Q: The target is 5-methylcytosine-specific restriction enzyme A: MLREGETYKRSKLHDEYGGNRQGGIASCRKSDMILLFTGNSGKEHGYEDGWKSNEIFHYTGEGQVGDMEFKRGNKSIRDHLKDGKEIYLFEQSGDGFVKCLGEMEYNCHQIREGIDRNNHKRNIIVFELHKKPTKK

The starting antibody Fv, numbered sequentially along each chain, is: VH: QVQLVQSGAEVKKPGSSVKVSCKASGYTFTSFSISWVRQAPGQGLEYLGYIQPVINYRNYNDKFKGRVTITADKSTSTAYMELSSLRSEDTAVYYCARTPHRIDDYREVVWGQGTMVTVSS VL: DVVMTQSPLSLPVTLGQPASISCRSSQSRLRRYLHLYLYWFQQRPGQSPRRLIYKGSTRDSGVPDRFSGSGSGTDFTLKISRVEAEDVGVYYCMQPHRDQRTFGQGTKLEIK

The predicted pose of the binder on its target:
């Protein structure tokens, strides 16, 4: 069970739950979970991830070249409720460790201008996620 | 001056389709969504769907998902809403509206003038 | 699906008097932040709708300050401090949820 505020070794999260070990969005086939990792990834796309309030977080989608699309991880975030999957958000904590920020829920998305890995202007997807109440 | 101009009124038979156009001007077309809303005579507003032309993303009201198709042509700054398998209860004024990509965006929501679609035998 | 319930559906008001329109969301999962997703629209006779209020209480540009929005939880209110003749029309609350948009039934404001 993932707890808000706890620090985990990222490699051990993937050992237990699965998912892509290198990306920001890890859809876990062995569990009904999506693991989101925030850090510098949004900045690389021209938008900084962050809290807009105590319970509203902006998370930048994935896509290295050209306009971001609702495929793979981006589609997984948008569709997580229909797919019966839970979203957990993590921030970098150094040395391969990540801190759980809590369980999240997709609310909506926005389209912003950003950059791709070749420094070309392109459209990016920014998800508006709502933090779910902490379970005790 | 932001403006949305819709195509003219239409009279249709049951079982046919209608395609309403919404030509936008006075702003960068891809900077906003286009939403579609209808209003049957004497009734309230009913959401149909929207398109984000910038990434060709579409979302439809589940009630109409099998019958509504929303498209956009970026080269002409024009959005389209097509409703198929028309029934008498589809008689309504159909509106397009320029809406922000985000629900908390302060920028103005601008409405088209509306298009009356009458479905009768 | 979210259902938006307005009360009253018909609201006759004397010129210069206050008016109050209630809106309730059936959304049970949105916590103390539901108000950030609440909109009010005005539709004057023979016209297209117009957004009055977004984020529960923020007036759109050009909306007179006699209009105010408030509310918390699932209960929201649009108030007009002093009704003027130009305020005649139908008022709708609306709440987006999961890319869906749901309007209330509308409240028809008339001068009696």
């Amino acid at each position: 069970m993932l707890r808000e505020g706890e620090t985990y070794k990222r490699s051990k999260l993937h050992d237990e739950y699965g998912g892509n070990r290198q990306g920001g969005i890890a859809s876990c086939r062995k569990s009904d979970m999506i693991l989101l990792f925030t850090g510098n990834s949004g900045k690389e796309h021209g938008y900084e991830d962050g809290w807009k309030s105590n319970e509203i977080f902006h998370y930048t989608g994935e896509g290295q070249v050209g306009d971001m699309e609702f495929k793979r991880g981006n589609k997984s975030i948008r569709d997580h409720l229909k797919d019966g999957k839970e979203i957990y958000l993590f921030e970098q904590s150094g040395d391969g460790f990540v801190k759980c920020l809590g369980e999240m829920e997709y609310n909506c998305h926005q389209i912003r201008e950003g950059i791709d890995r070749n420094n070309h202007k392109r459209n990016i997807i920014v998800f508006e996620l709502h933090k779910k109440p902490t379970k005790k | 001056q932001v403006q949305l101009v819709q195509s003219g009124a239409e009279v249709k038979k049951p079982g046919s389709s209608v395609k309403v156009s919404c030509k936008a001007s006075g702003y960068t077309f891809t900077s906003f969504s286009i939403s579609w809303v209808r209003q049957a005579p004497g009734q309230g507003l009913e959401y149909l769907g929207y398109i984000q032309p910038v990434i060709n993303y579409r979302n439809y009201n589940d009630k109409f998902k099998g019958r509504v198709t929303i498209t956009a042509d970026k080269s002409t700054s024009t959005a389209y809403m097509e409703l198929s398998s028309l029934r008498s209860e589809d008689t309504a004024v159909y509106y397009c509206a320029r809406t922000p990509h985000r629900i908390d965006d302060y920028r103005e929501v601008v409405w088209g003038q509306g298009t009356m679609v009458t479905v009768s035998s | 699906d979210v259902v938006m319930t307005q009360s009253p559906l018909s609201l006759p008001v004397t010129l210069g008097q206050p008016a109050s329109i209630s809106c309730r969301s059936s959304q049970s999962r949105l916590r103390r932040y539901l108000h950030l997703y609440l909109y009010w629209f005005q539709q004057r006779p023979g016209q297209s709708p117009r957004r009055l209020i977004y984020k529960g209480s923020t007036r759109d540009s050009g909306v007179p300050d006699r209009f105010s929005g408030s509310g918390s939880g699932t209960d929201f209110t649009l108030k007009i401090s002093r009704v003027e003749a130009e305020d005649v029309g139908v008022y709708y609350c609306m709440q987006p949820h999961r890319d869906q948009r749901t309007f209330g039934q509308g409240t028809k404001l008339e001068i009696k």

A: All structures and binding outcomes here are computed predictions, not laboratory measurements.

Q: What does heavy-chain Val54His do?

A: It is predicted to weaken binding greatly. This CDR-H2 valine rests against target Ile111 and Asn123. The mutant cannot be placed reliably, but a larger, more polar ring may fit poorly there.

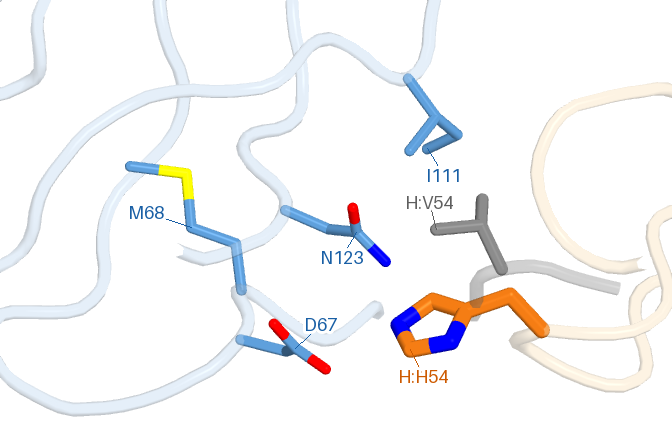
Heavy-chain Val54His near target Ile111 and Asn123, with the old side chain gray, the new one orange and target residues blue. Each close-up shows one of several predicted models, with close polar atoms joined by dashes; the description keeps to bonds found in a majority of the models.

Q: And light-chain Tyr33Phe?

A: The modelled interface deteriorates. The CDR-L1 tyrosine lies against target Ser53 and Glu55, a polar patch that plausibly suits its hydroxyl. How the mutant sits is uncertain.

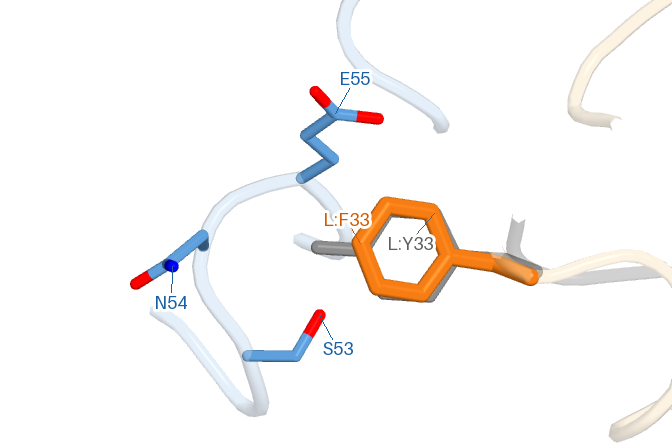
Light-chain Tyr33Phe, overlaid on the template's pose, beside target Ser53, Asn54 and Glu55.

Q: What about heavy-chain Gln52Ala with Arg102Tyr?

A: Predicted binding weakens sharply. Gln52 in CDR-H2 hydrogen-bonds to target His109, which alanine's side chain cannot do. Arg102 in CDR-H3 touches target Gln110, near the like-charged target Arg112. The mutant has no dependable model, and either mutation could be responsible.

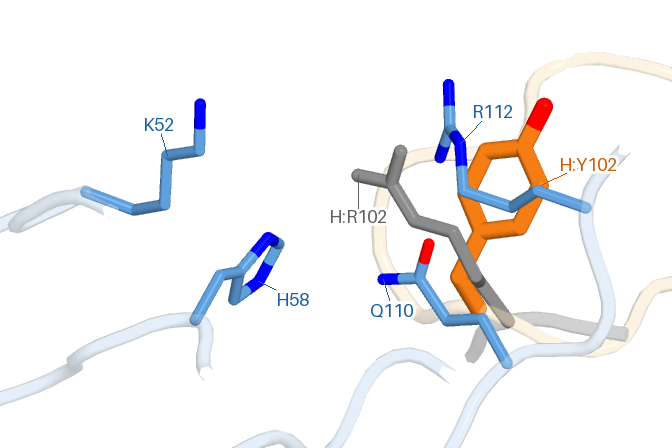
Heavy-chain Arg102Tyr near target Gln110 and Arg112.

Q: How does heavy-chain His101Phe fare?

A: The modelled interface deteriorates badly. This CDR-H3 histidine contacts target Ile111. Phenylalanine's larger ring may be hard to accommodate, though its placement is too uncertain to tell.

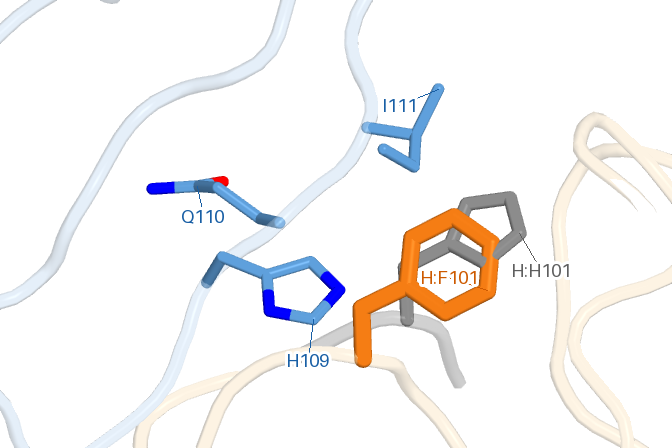
Heavy-chain His101Phe beside target His109, Gln110 and Ile111.

Q: What happens with heavy-chain Ile55Leu?

A: It is predicted to strengthen binding, and this mutant becomes the template for further mutations. Leucine in CDR-H2 keeps isoleucine's contacts with target Phe70 and Ile111 and adds Ile125, so its branching may suit this hydrophobic patch. Nearby, heavy-chain Gln52 gains contact with target Ile111, while heavy-chain Val54 loses target Asn123.

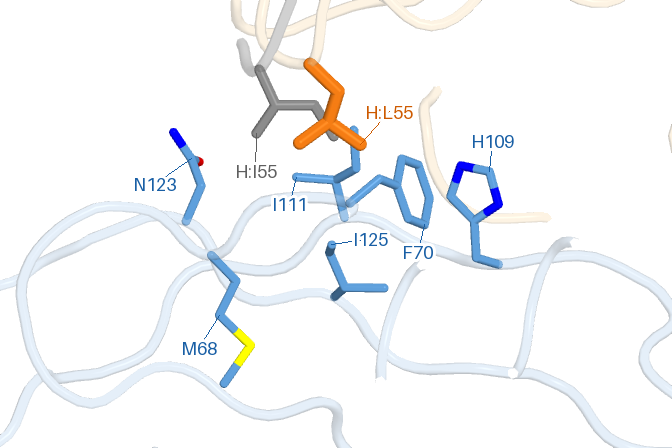
Heavy-chain Ile55Leu among target Phe70, Ile111 and Ile125.

Q: And heavy-chain Tyr57Ala and Arg102Lys with light-chain Leu30Val?

A: Together they are predicted to weaken binding severely. In the template, Tyr57 meets target Phe70, Arg78 and His109; Arg102 meets target Gln110 and Arg112; and Leu30 meets target Glu55 and His130. Losing the broad CDR-H2 ring seems costly, but that mutation is not isolated and no reliable arrangement emerges.

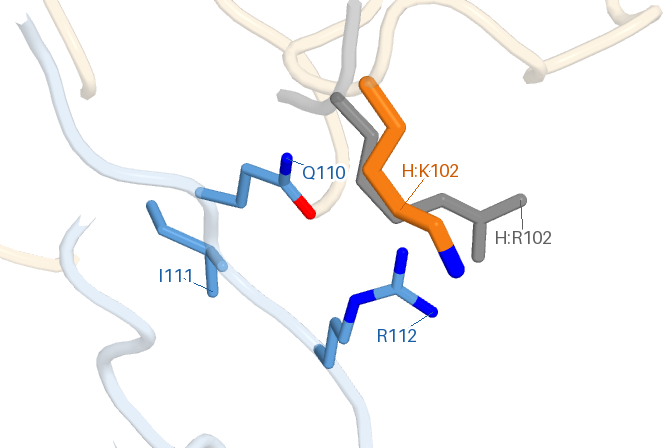
Heavy-chain Arg102Lys, overlaid on the template's pose, near target Gln110 and Arg112.

Q: What about heavy-chain His101Leu with light-chain Pro96Ile and His97Phe?

A: The modelled interface improves, and all three enter the template. Leu101 keeps the contact with target Ile111 and adds a hydrogen bond between their backbones. In CDR-L3, Ile96 brushes target Asn107 where proline has no steady partner, while Phe97 grazes target Glu105 as well as histidine's partner, Asn107. Light-chain Asp99 loses its hydrogen bond to target Tyr106. The new backbone bond may explain the gain, but the credit belongs to the group.

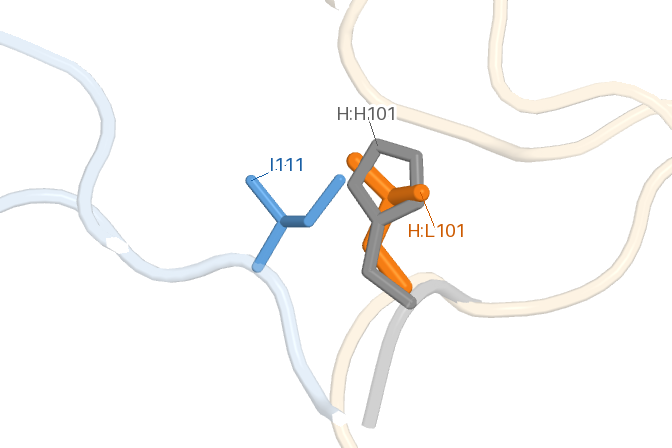
Heavy-chain His101Leu beside target Ile111.

Q: What if heavy-chain Leu55Ile and Leu101His restore those starting residues?

A: Binding is predicted to weaken markedly, so both leucines stay. Ile55 keeps all of leucine's partners, including target Ile125, so that contact is not unique to leucine. His101 still touches target Ile111 but loses the backbone bond, and heavy-chain Asp104 loses its salt bridge to target Arg112. This suggests that CDR-H3 sits less well.

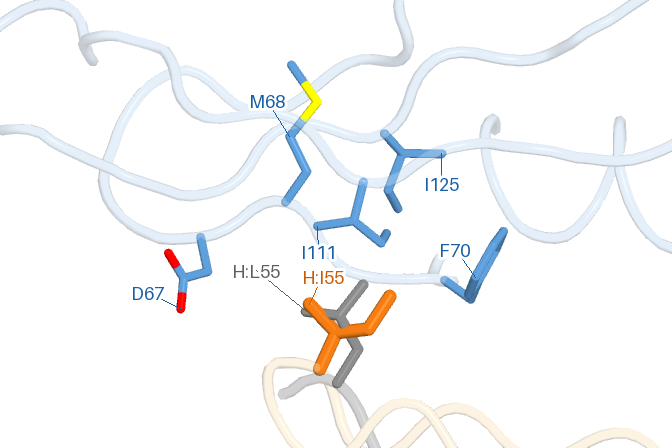
Heavy-chain Leu55Ile among target Phe70, Ile111 and Ile125.

Q: How does light-chain Arg29Tyr do?

A: Predicted binding strengthens, making this the template. The CDR-L1 arginine forms a salt bridge with target Glu105 but lies near target Lys132. Tyrosine hydrogen-bonds to that glutamate and leans on target Pro133. The added packing and relief from charge repulsion may both help.

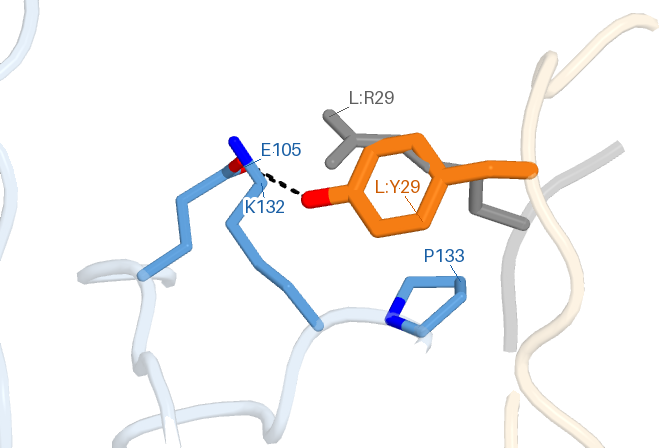
Light-chain Arg29Tyr near target Glu105, Lys132 and Pro133.

Q: And heavy-chain Tyr50Leu with light-chain Tyr37His?

A: Predicted binding is essentially unchanged, and the template stays. Leu50 gives up only a glancing contact with target His109. His37 in CDR-L1 keeps tyrosine's hydrogen bond to target Glu128 but loses target Ile56, Cys108 and His130. New hydrogen bonds elsewhere, to target Gln110 and Tyr106, may compensate.

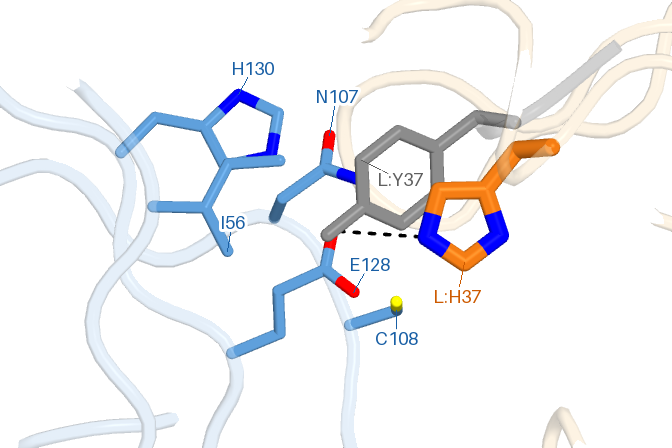
Light-chain Tyr37His among target Ile56, Cys108, Glu128 and His130.

Q: What comes of heavy-chain Ile103Lys with light-chain Arg98Asp?

A: The modelled interface deteriorates. Lys103 in CDR-H3 adds a salt bridge to target Glu128, which isoleucine only touches. Asp98 in CDR-L3 still contacts target Leu81 and Asn107 but loses arginine's salt bridge to target Glu105. Putting a negative charge near that glutamate may outweigh the gain.

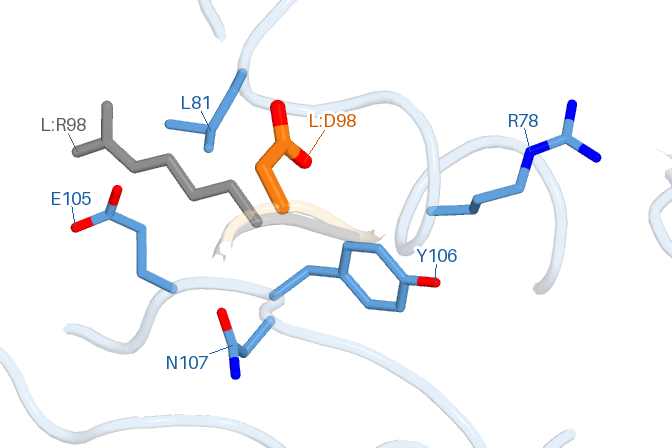
Light-chain Arg98Asp near target Leu81, Glu105 and Asn107.

Q: What about heavy-chain Leu101His with light-chain Arg31Tyr and Arg98Asn?

A: This combination is predicted to weaken binding greatly. His101 again lacks the backbone bond to target Ile111. Tyr31 in CDR-L1 trades a hydrogen bond to target His130 for one to Glu105, and Asn98 loses both target Leu81 and the Glu105 salt bridge. The losses at 101 and 98 echo earlier mutants, though their shares cannot be separated.

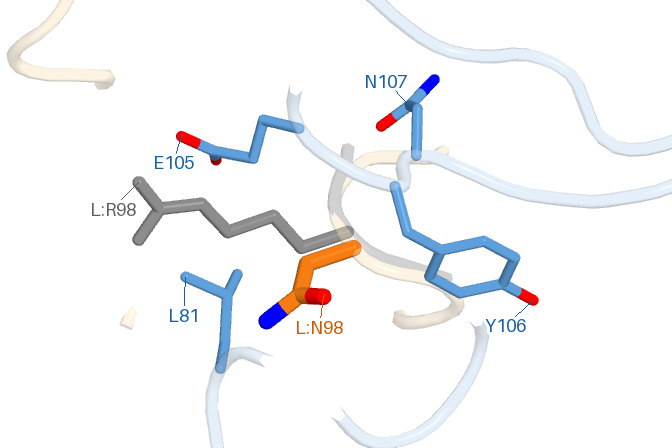
Light-chain Arg98Asn near target Leu81, Glu105 and Asn107.

Q: How about heavy-chain Gln52Lys?

A: The modelled interface deteriorates sharply. Like glutamine, lysine hydrogen-bonds to target His109 and touches Ile111, so the contacts do not readily explain the drop. A charge beside the hydrophobic patch may be costly.

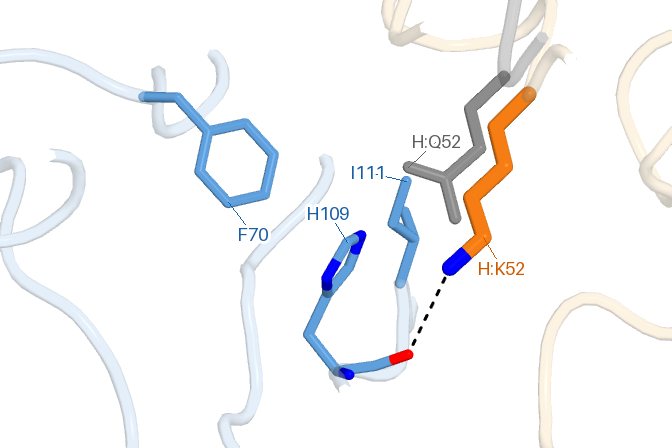
Heavy-chain Gln52Lys beside target Phe70, His109 and Ile111.

Q: And light-chain Asp99Asn?

A: Predicted binding holds about level, so aspartate stays. Both residues bond backbone to backbone with target Asn107, which may explain this CDR-L3 position's tolerance. Asparagine adds a hydrogen bond to target Tyr106, while light-chain Tyr37 loses one to target His130.

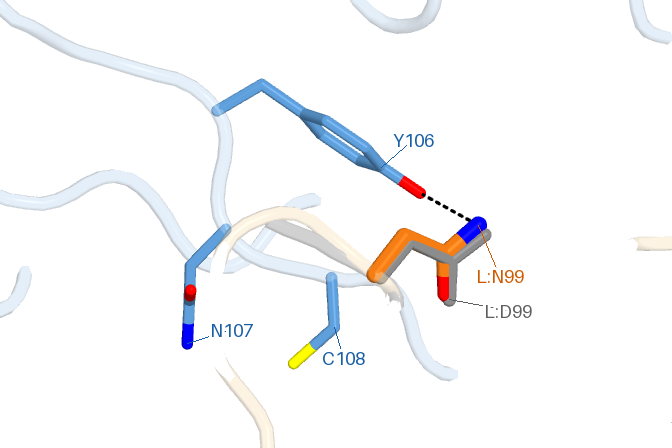
Light-chain Asp99Asn beside target Tyr106, Asn107 and Cys108.

Q: What do heavy-chain Ile103Leu and light-chain Tyr29Lys do?

A: They are predicted to strengthen binding, and both join the template. Leu103 retains contact with target Gln110 and Glu128 and adds a backbone hydrogen bond to Gln110. Lys29 gives up target Glu105 and Pro133 without finding a steady partner, but light-chain Leu30 picks up that proline and light-chain Tyr33 reaches target Ile56. The gain could come from either loop.

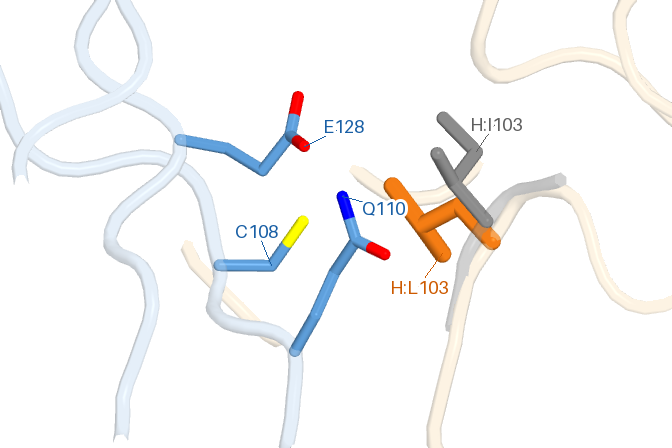
Heavy-chain Ile103Leu near target Cys108, Gln110 and Glu128.

Q: Which design is best overall?

A: That last mutant, whose predicted binding is far stronger than the starting antibody's and whose interface is modelled with confidence. It carries heavy-chain Ile55Leu, His101Leu and Ile103Leu, and light-chain Arg29Lys, Pro96Ile and His97Phe: VH: QVQLVQSGAEVKKPGSSVKVSCKASGYTFTSFSISWVRQAPGQGLEYLGYIQPVLNYRNYNDKFKGRVTITADKSTSTAYMELSSLRSEDTAVYYCARTPLRLDDYREVVWGQGTMVTVSS VL: DVVMTQSPLSLPVTLGQPASISCRSSQSKLRRYLHLYLYWFQQRPGQSPRRLIYKGSTRDSGVPDRFSGSGSGTDFTLKISRVEAEDVGVYYCMQIFRDQRTFGQGTKLEIK

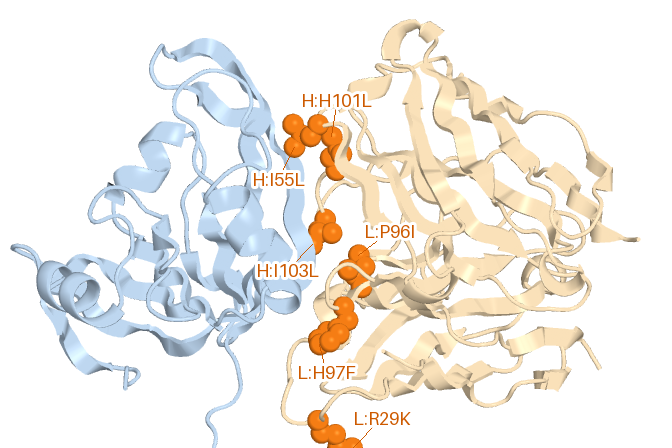
The final complex, with the target pale blue, the binder pale orange and side chains that differ from the start as orange spheres.

Q: What does this target want from a binder?

A: The predictions favor hydrophobic side chains around target Phe70, Ile111 and Ile125, supplied by heavy-chain Val54, Leu55, Tyr57 and Leu101, with neutral heavy-chain Gln52 bonding to target His109. They also favor backbone hydrogen bonds along the target strand from Asn107 to Ile111, made by heavy-chain Leu101 and Leu103 and light-chain Ile96, Arg98 and Asp99. The target's acidic residues appear to suit positive or hydrogen-bonding partners, with light-chain Arg98 at target Glu105, light-chain Tyr33 beside target Glu55, and light-chain Tyr37 at target Glu128.

The predictions argue against histidine at heavy-chain 54, lysine at heavy-chain 52, and phenylalanine at heavy-chain 101 or light-chain 33. Less directly, combined mutants caution against restoring heavy-chain His101, shortening heavy-chain Tyr57 or removing the positive charge of light-chain Arg98.